# Tuning a minibinder against an SMI1/KNR4 family protein

The target is an SMI1/KNR4 family protein from Bacillales, or possibly one domain of it, and the binder is a helical protein of 84 residues. Every structure here is predicted, and every verdict on binding is computed from those structures rather than measured.

Target sequence: MHQAGMETLLQLQARLINGQLEVQKEKGYVEVESFTFRSGASPEELARLPKDTPKEIVHFLSVHNGARLYFTPDGGGGFELFSIDDILTYLPIWECPPGFIPIGAGPDGEWLVCESISEGDNRIWTGEFLTYEDPDFERLPVSFDKWLDYLIVAQGTMYWDWFR

Starting binder: SVRETIESAFREALEVIESGGDLEEAAEALQSALLSVYPAAEASDSEDAEEEVELAKRAVRTGDALRIMGRRGLAHIRRFLERR

Modelled complex:
């Protein structure tokens, strides 16, 4: 399985000092941001996932059962990637329809969900929970692995907004 | 009641943060408290069980704003408390 996002994540991890990295922001200033990675899930934990969970997500969880990326040192403002427990907890709470699973949240409170109904091309959807009483989720042109790869290349910026 | 438990958790988190406490710690404690309410509401055989589950879901979503957005999430917690 080709996994450019996991390779890029490993390269990022190698640059961290005490879980932190100086990140150049779009306006040119540098900010220290924090990263947390949980250990990988056991096979028994992975077996709890819905059977249609995309293989890219299963693999990520086998390496990190949850992660926090690009957070300020005081907390907030980053991307949270869910553990298996989080996925199962938030499935009913976010009321994800069949063929979708919750995978995380972004810095402005966006929900990150992933398609889980097709083999090999399960794309990421994003939407703001504050407006979802009549939700307006946007389908991104990337699967989880590409989403992660591009996120790191863009240094934690919501790069999908660049093409609007 | 489910609502009183939820409101108490929100007030406690708000009080900690407004007194200068650690926002991340307060947000995590809030999340833990709210997630413990959801299973109890779901297991209830009360006539109000569906309303309590929906309230618990909204509470968890509201508390998550604090955990994810940081201080920008405080307004959502205050709004929840004002709608008694």
């Amino acid at each position: 399985m080709h996994q450019a996002g996991m390779e890029t994540l490993l390269q990022l991890q190698a640059r961290l000092i005490n879980g932190q990295l100086e990140v150049q922001k779009e306006k040119g200033y540098v900010e220290v941001e924090s990263f947390t990675f949980r250990s990988g899930a056991s096979p028994e934990e992975l077996a709890r996932l819905p059977k249609d969970t995309p293989k890219e997500i299963v693999h990520f969880l086998s390496v990190h059962n949850g992660a926090r990326l690009y957070f300020t040192p005081d907390g907030g403002g980053g991307f949270e990637l869910f553990s298996i427990d989080d996925i199962l907890t938030y499935l009913p709470i976010w009321e994800c329809p069949p063929g979708f699973i919750p995978i995380g949240a972004g810095p402005d409170g966006e929900w990150l969900v992933c398609e889980s109904i097709s083999e090999g091309d399960n794309r990421i959807w994003t939407g703001e929970f504050l407006t979802y009483e009549d939700p307006d989720f946007e389908r991104l042109p990337v699967s989880f692995d590409k989403w992660l790869d591009y996120l790191i290349v863009a240094q934690g910026t919501m790069y999908w907004d660049w093409f609007r | 009641s489910v609502r009183e438990t939820i409101e108490s958790a929100f007030r406690e988190a708000l009080e900690v943060i407004e007194s200068g406490g650690d926002l991340e710690e307060a947000a995590e404690a809030l999340q833990s408290a709210l997630l413990s309410v959801y299973p109890a509401a779901e297991a209830s055989d009360s006539e109000d069980a569906e309303e309590e589950v929906e309230l618990a879901k909204r509470a968890v979503r509201t508390g998550d704003a604090l955990r994810i957005m940081g201080r920008r999430g405080l307004a959502h917690i205050r709004r929840f408390l004002e709608r008694r």

The binder sits mainly on its third helix. There, K57, V60 and R61 rest against the target's I93, while D64 and R67 hydrogen-bond to the target's Y90. Salt bridges link binder K57 and R61 to target E95, and binder R67 to target E80. At the helix's end, I68 and M69 lie over the target's A105, D108 and G109. Helices 2 and 4 add contacts on either side.

Each mutant is built from the best design so far, called the reference, and compared with it.

## 1. V60I/M69H

Both changes fall in helix 3, where V60 touches the target's Y90 and I93, and M69 its D108 and G109.

In the prediction, this variant behaves as a severely compromised binder, with no reliable docked position. A bulkier branch at 60 or a rigid, polar ring at 69 could be responsible.

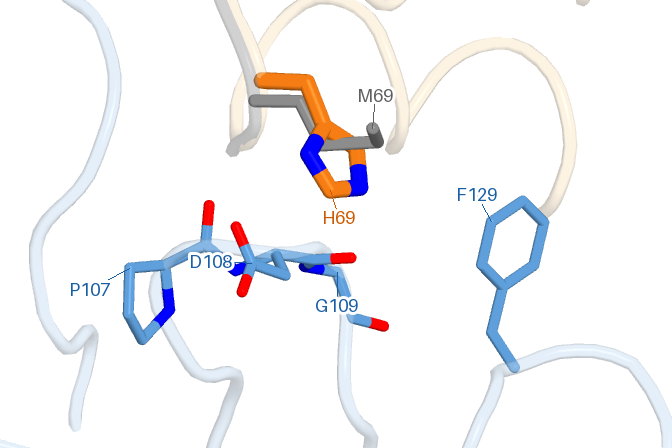
M69H beside target P107, D108, G109 and F129, with the old side chain gray, the new one orange and target residues blue. Here and below, any dashes link polar atoms that lie close in one sampled model; the text counts only contacts that most of the models share.

## 2. E24A/V60L

E24, in helix 2, only grazes the target's R68, while V60 sits against its Y90 and I93.

Following these changes, the complex shows badly impaired predicted binding and no dependable arrangement. Both mutants that enlarge V60 fare poorly, which may mean space is tight, though each carries a second change.

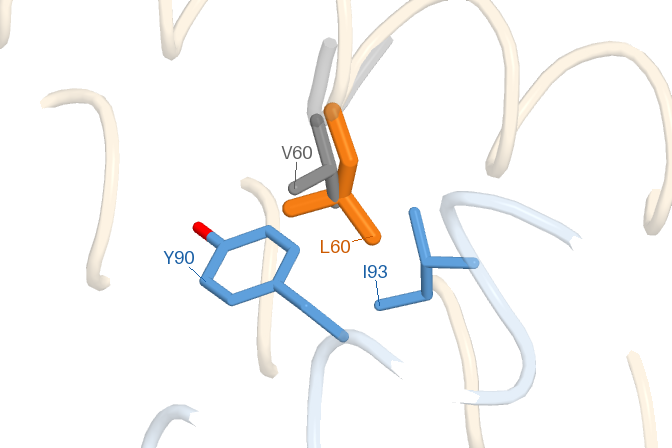
V60L with target Y90 and I93.

## 3. Q31W/K57M

Q31, in helix 2, hydrogen-bonds to the target's Y90. K57 lies along the target's I93 and pairs with its E95.

The modelled variant probably binds far less strongly, and its placement is uncertain. Methionine keeps lysine's reach without its charge, and tryptophan replaces a slim polar group with a large ring. Either could be costly.

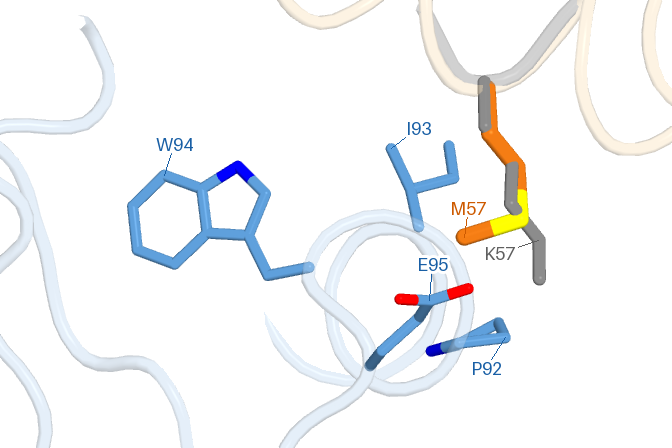
K57M overlaid on the reference pose, near target I93, W94 and E95.

## 4. R61V/R72Y

R61 packs against the target's I93 and W111, hydrogen-bonds to the I93 backbone and pairs with E95. R72, in helix 4, binds the target's P107 backbone and D108.

The predicted effect on binding is highly detrimental, leaving no trustworthy pose. Neither replacement can form a salt bridge, a plausible handicap on this acidic surface.

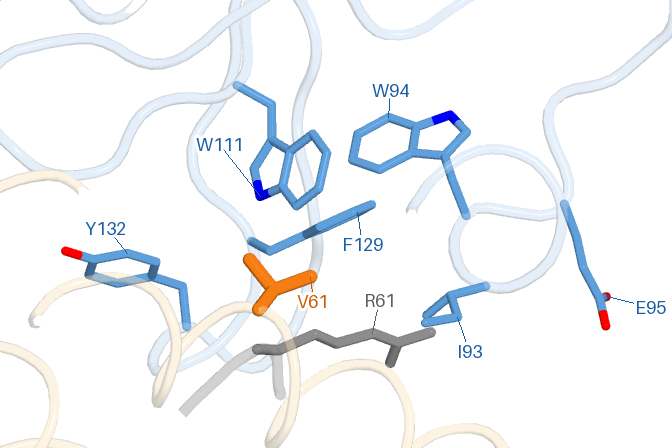
R61V among target I93, E95, W111 and F129.

## 5. E54F/K57Y

Two helix 3 residues become aromatic. E54 sits near the like-charged E95 of the target, while K57 pairs with that glutamate and touches I93.

The substitutions sharply reduce predicted affinity, and the binder finds no settled position. Any relief from repulsion may be outweighed by losing the lysine's charge or adding two bulky rings.

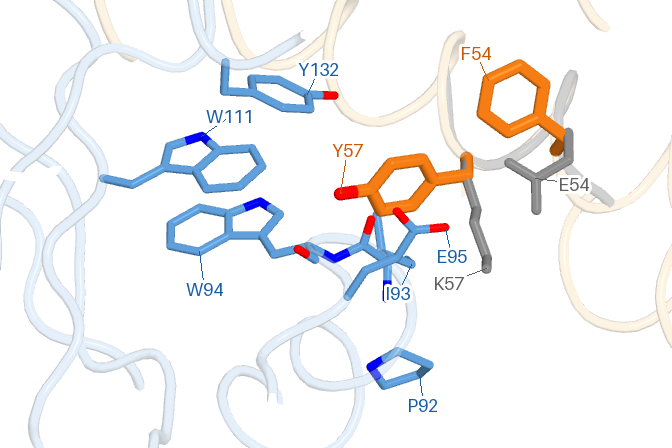
E54F/K57Y overlaid on the reference pose, near target I93, W94 and E95.

## 6. R67H/G70H

R67 bonds to the target's E80 and Y90, despite lying near its positive R68. G70, in the loop after helix 3, brushes the target's G76.

Given these changes, the model expects greatly diminished binding and cannot place the binder with confidence. Histidine is shorter than arginine and mostly uncharged, and replacing glycine may strain the turn.

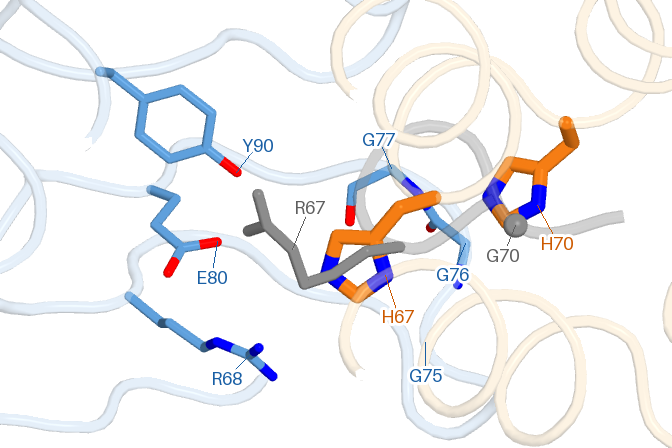
R67H/G70H near target R68, G76, E80 and Y90.

## 7. R61F/A65Q

R61 engages the target's I93, E95 and W111. A65, one turn along, has no consistent target contact.

This variant is modelled as a much weaker binder, without a credible pose. Phenylalanine cannot reproduce arginine's polar bonds, and glutamine might crowd the interface.

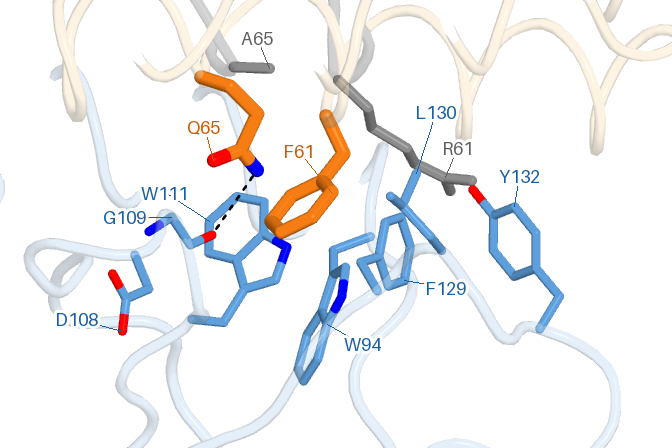
R61F/A65Q near target W94, W111, F129 and Y132.

## 8. H76K/R83E

Both changes are in helix 4. H76 rests on the target's L130, while R83 makes no lasting contact.

The resulting complex shows improved predicted binding, and this mutant becomes the reference. Neither new residue steadily touches the target, so the contacts do not explain the gain.

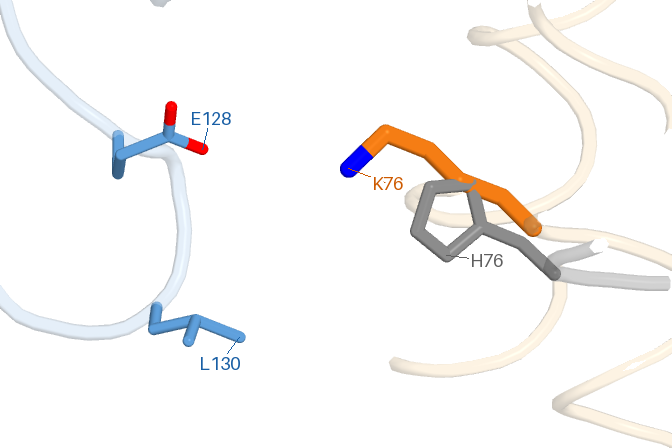
H76K near target E128 and L130.

## 9. M69Q

This single change replaces the methionine lying over the target's D108 and G109.

By prediction, the variant probably binds much less strongly. Q69 still touches the target's D108 and adds a hydrogen bond to its backbone, but loses G109. The site seems to prefer a flexible, nonpolar chain, perhaps because one hydrogen bond does not repay the cost of stripping water from an amide.

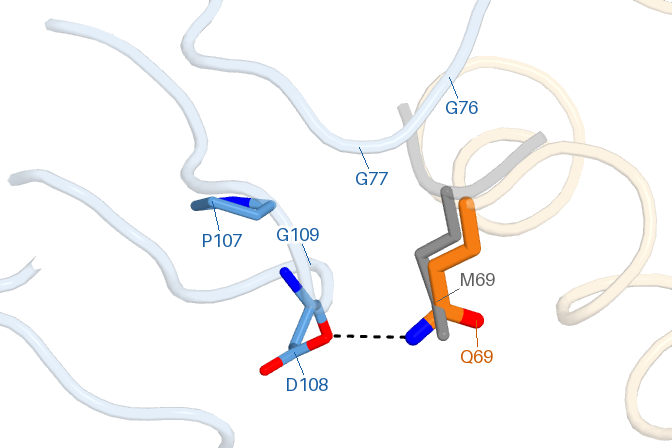
M69Q beside target P107, D108 and G109.

## 10. I68W/K76H

I68 touches the target's E80 and A105 and makes a backbone hydrogen bond with its G77. K76, which has no steady partner, reverts to histidine.

The computed effect on binding is favorable, so this is the new reference, with R83E retained. W68 keeps the backbone bond and spreads across the target's F82, Y90, W94, A105 and G109. H76 regains target L130, and binder R67 picks up a salt bridge to target D86. Filling an aromatic pocket is an attractive explanation, although the two changes are not tested separately.

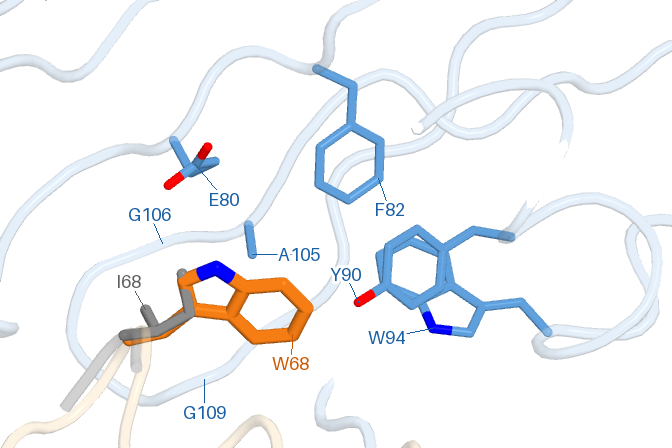
I68W among target F82, Y90, W94, A105 and G109.

## 11. P39R

P39 lies in helix 2 and has no regular contact with the target.

The substitution enhances predicted affinity and joins the reference. R39 only skims the target's T89, too little to explain the result. Removing proline may steady the helix, or a positive charge may suit the acidic target.

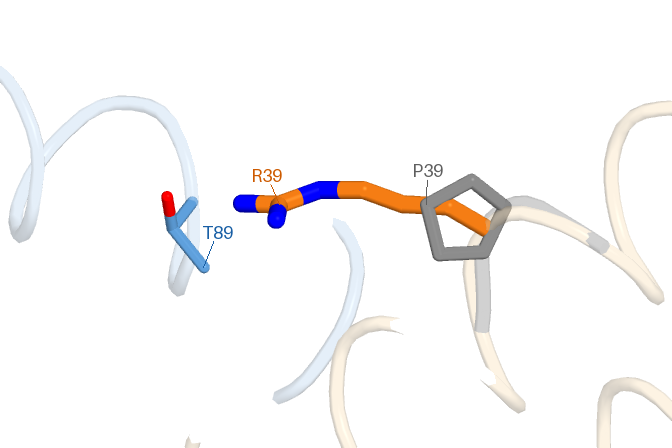
P39R near target T89.

## 12. E24K/M69V

In the current reference, E24 forms a salt bridge with the target's R68 and touches G75. M69 contacts the target's D108 and F129.

Here the model expects greatly diminished binding. K24 loses the salt bridge, and V69 no longer reaches target F129. Binder R61 and W68 also lose packing against target I93 and Y90, respectively. Both the charge reversal and the shortened side chain are plausible causes.

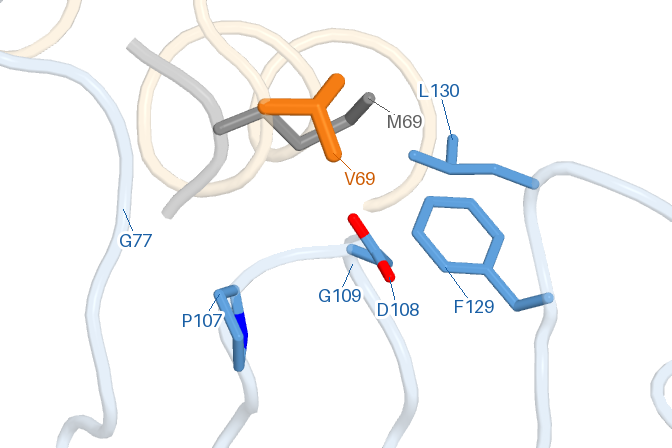
M69V beside target D108, G109 and F129.

## 13. R39Y/W68Y

R39 brushes the target's T89. W68 occupies the target's aromatic pocket and, in this reference, hydrogen-bonds to its E80.

The variant behaves in the model much like the reference, which stays in place. Y39 also just grazes T89. Y68 trades the target's F82, Y90 and W94 for a hydrogen bond to its W111, while packing on A105, G106 and G109. Position 68 may therefore accept either ring, and position 39 may not need a charge.

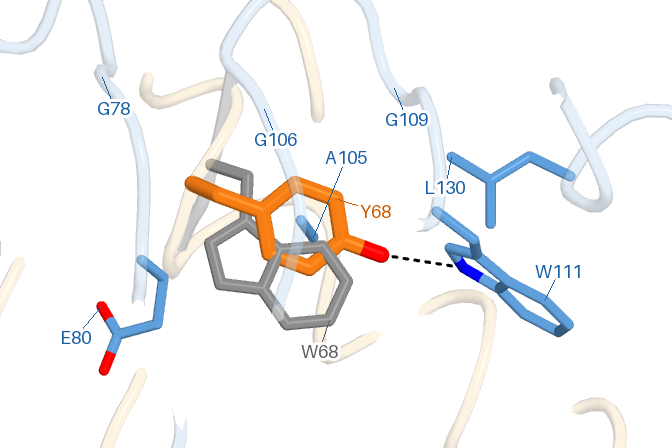
W68Y near target A105, G106, G109 and W111.

## 14. Q31R

Q31 reaches from helix 2 to hydrogen-bond with the target's Y90.

Following Q31R, predicted binding is essentially unchanged, and the reference keeps glutamine. Arginine preserves the hydrogen bond and adds a salt bridge to the target's D86. Water may compete for that pairing, leaving little net benefit.

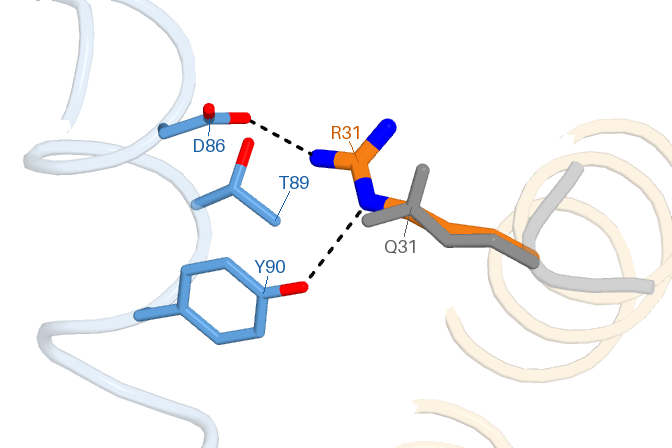
Q31R with target D86, T89 and Y90.

## 15. R61Q/R67Y

These helix 3 arginines pair with the target's E95 and E80, respectively. R61 also contacts target I93 and W111, and R67 bonds to target Y90.

The prediction is that this variant binds far less strongly. Q61 keeps the I93 backbone bond and W111 contact, and Y67 packs against and hydrogen-bonds to the target's R68. Both salt bridges disappear, however, suggesting that neutral hydrogen bonds are a poor substitute.

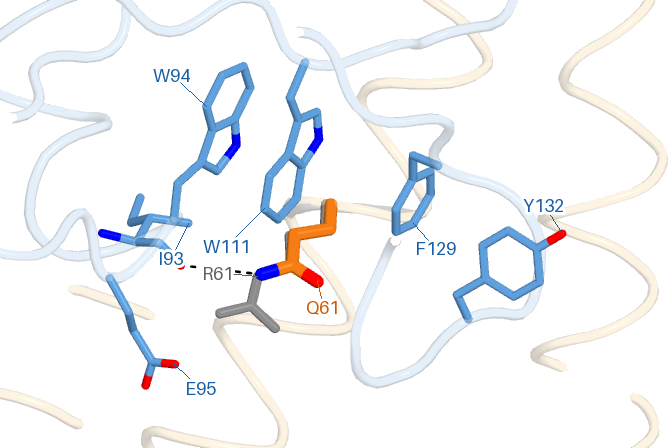
R61Q among target I93, E95 and W111.

## 16. L35F/H76L

L35, in helix 2, rests on the target's T89. H76 touches the target's F129 and L130.

The modelled effect on binding is detrimental, though less so than the other setbacks. F35 extends to the target's Y90 and I93, but binder R67 loses its hydrogen bond to Y90, and L76 keeps only L130. The new ring may disturb the bonding around Y90, or leucine may fit less well than histidine.

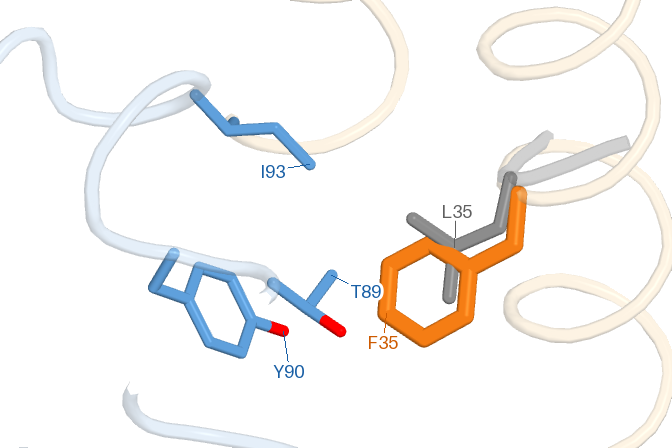
L35F against target T89, Y90 and I93.

## 17. R61F/R67V

Hydrophobic residues replace R61, which binds the target's I93, E95 and W111, and R67, which binds its E80 and Y90.

The substitutions greatly reduce predicted affinity. F61 packs widely against the target's I93, W94, W111, F129 and Y132, while V67 scarcely reaches the target. The extra packing apparently cannot offset the lost salt bridges and hydrogen bonds.

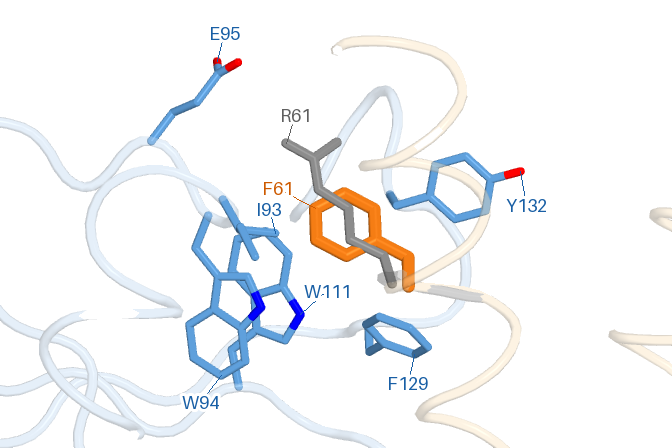
R61F among target I93, W94, W111, F129 and Y132.

## What this target wants

The best design is mutant 11, carrying P39R/I68W/R83E. It is predicted to bind far better than the starting design, with a confidently modelled interface.

Final binder: SVRETIESAFREALEVIESGGDLEEAAEALQSALLSVYRAAEASDSEDAEEEVELAKRAVRTGDALRWMGRRGLAHIRRFLEER

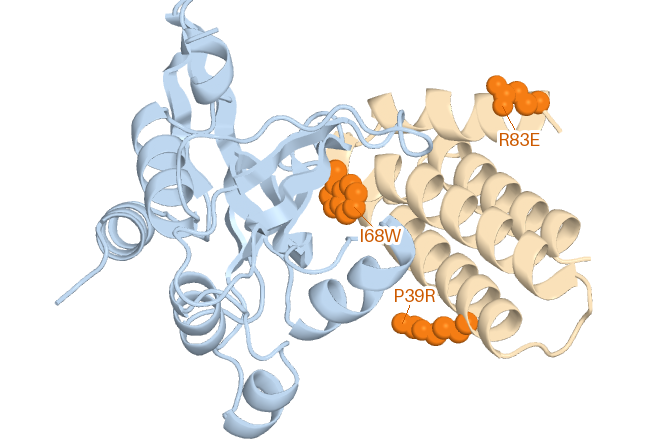
The final complex, with the target pale blue, the binder pale orange and side chains that differ from the start as orange spheres.

The predictions favor a helix 3 that combines charge with close packing. They support a large aromatic at binder position 68, over the target's A105 and G109, and methionine at 69, where even glutamine alone is costly. They also favor keeping binder K57 and R61 opposite target E95, R67 opposite E80, and R72 opposite D108. Every mutant replacing one of these fares much worse, though always with two changes at once.

Around the target's Y90 and I93, the best model retains a compact V60 and the hydrogen bonds from binder D64 and Q31, with arginine also tolerated at 31. Toward the edges, the predictions favor replacing the binder's P39 and keeping its acidic E24, while the contribution of E83 remains unresolved.

The changes to avoid, on this evidence, are those that give up salt bridges for hydrophobic packing, enlarge position 60, or make position 69 shorter or more polar.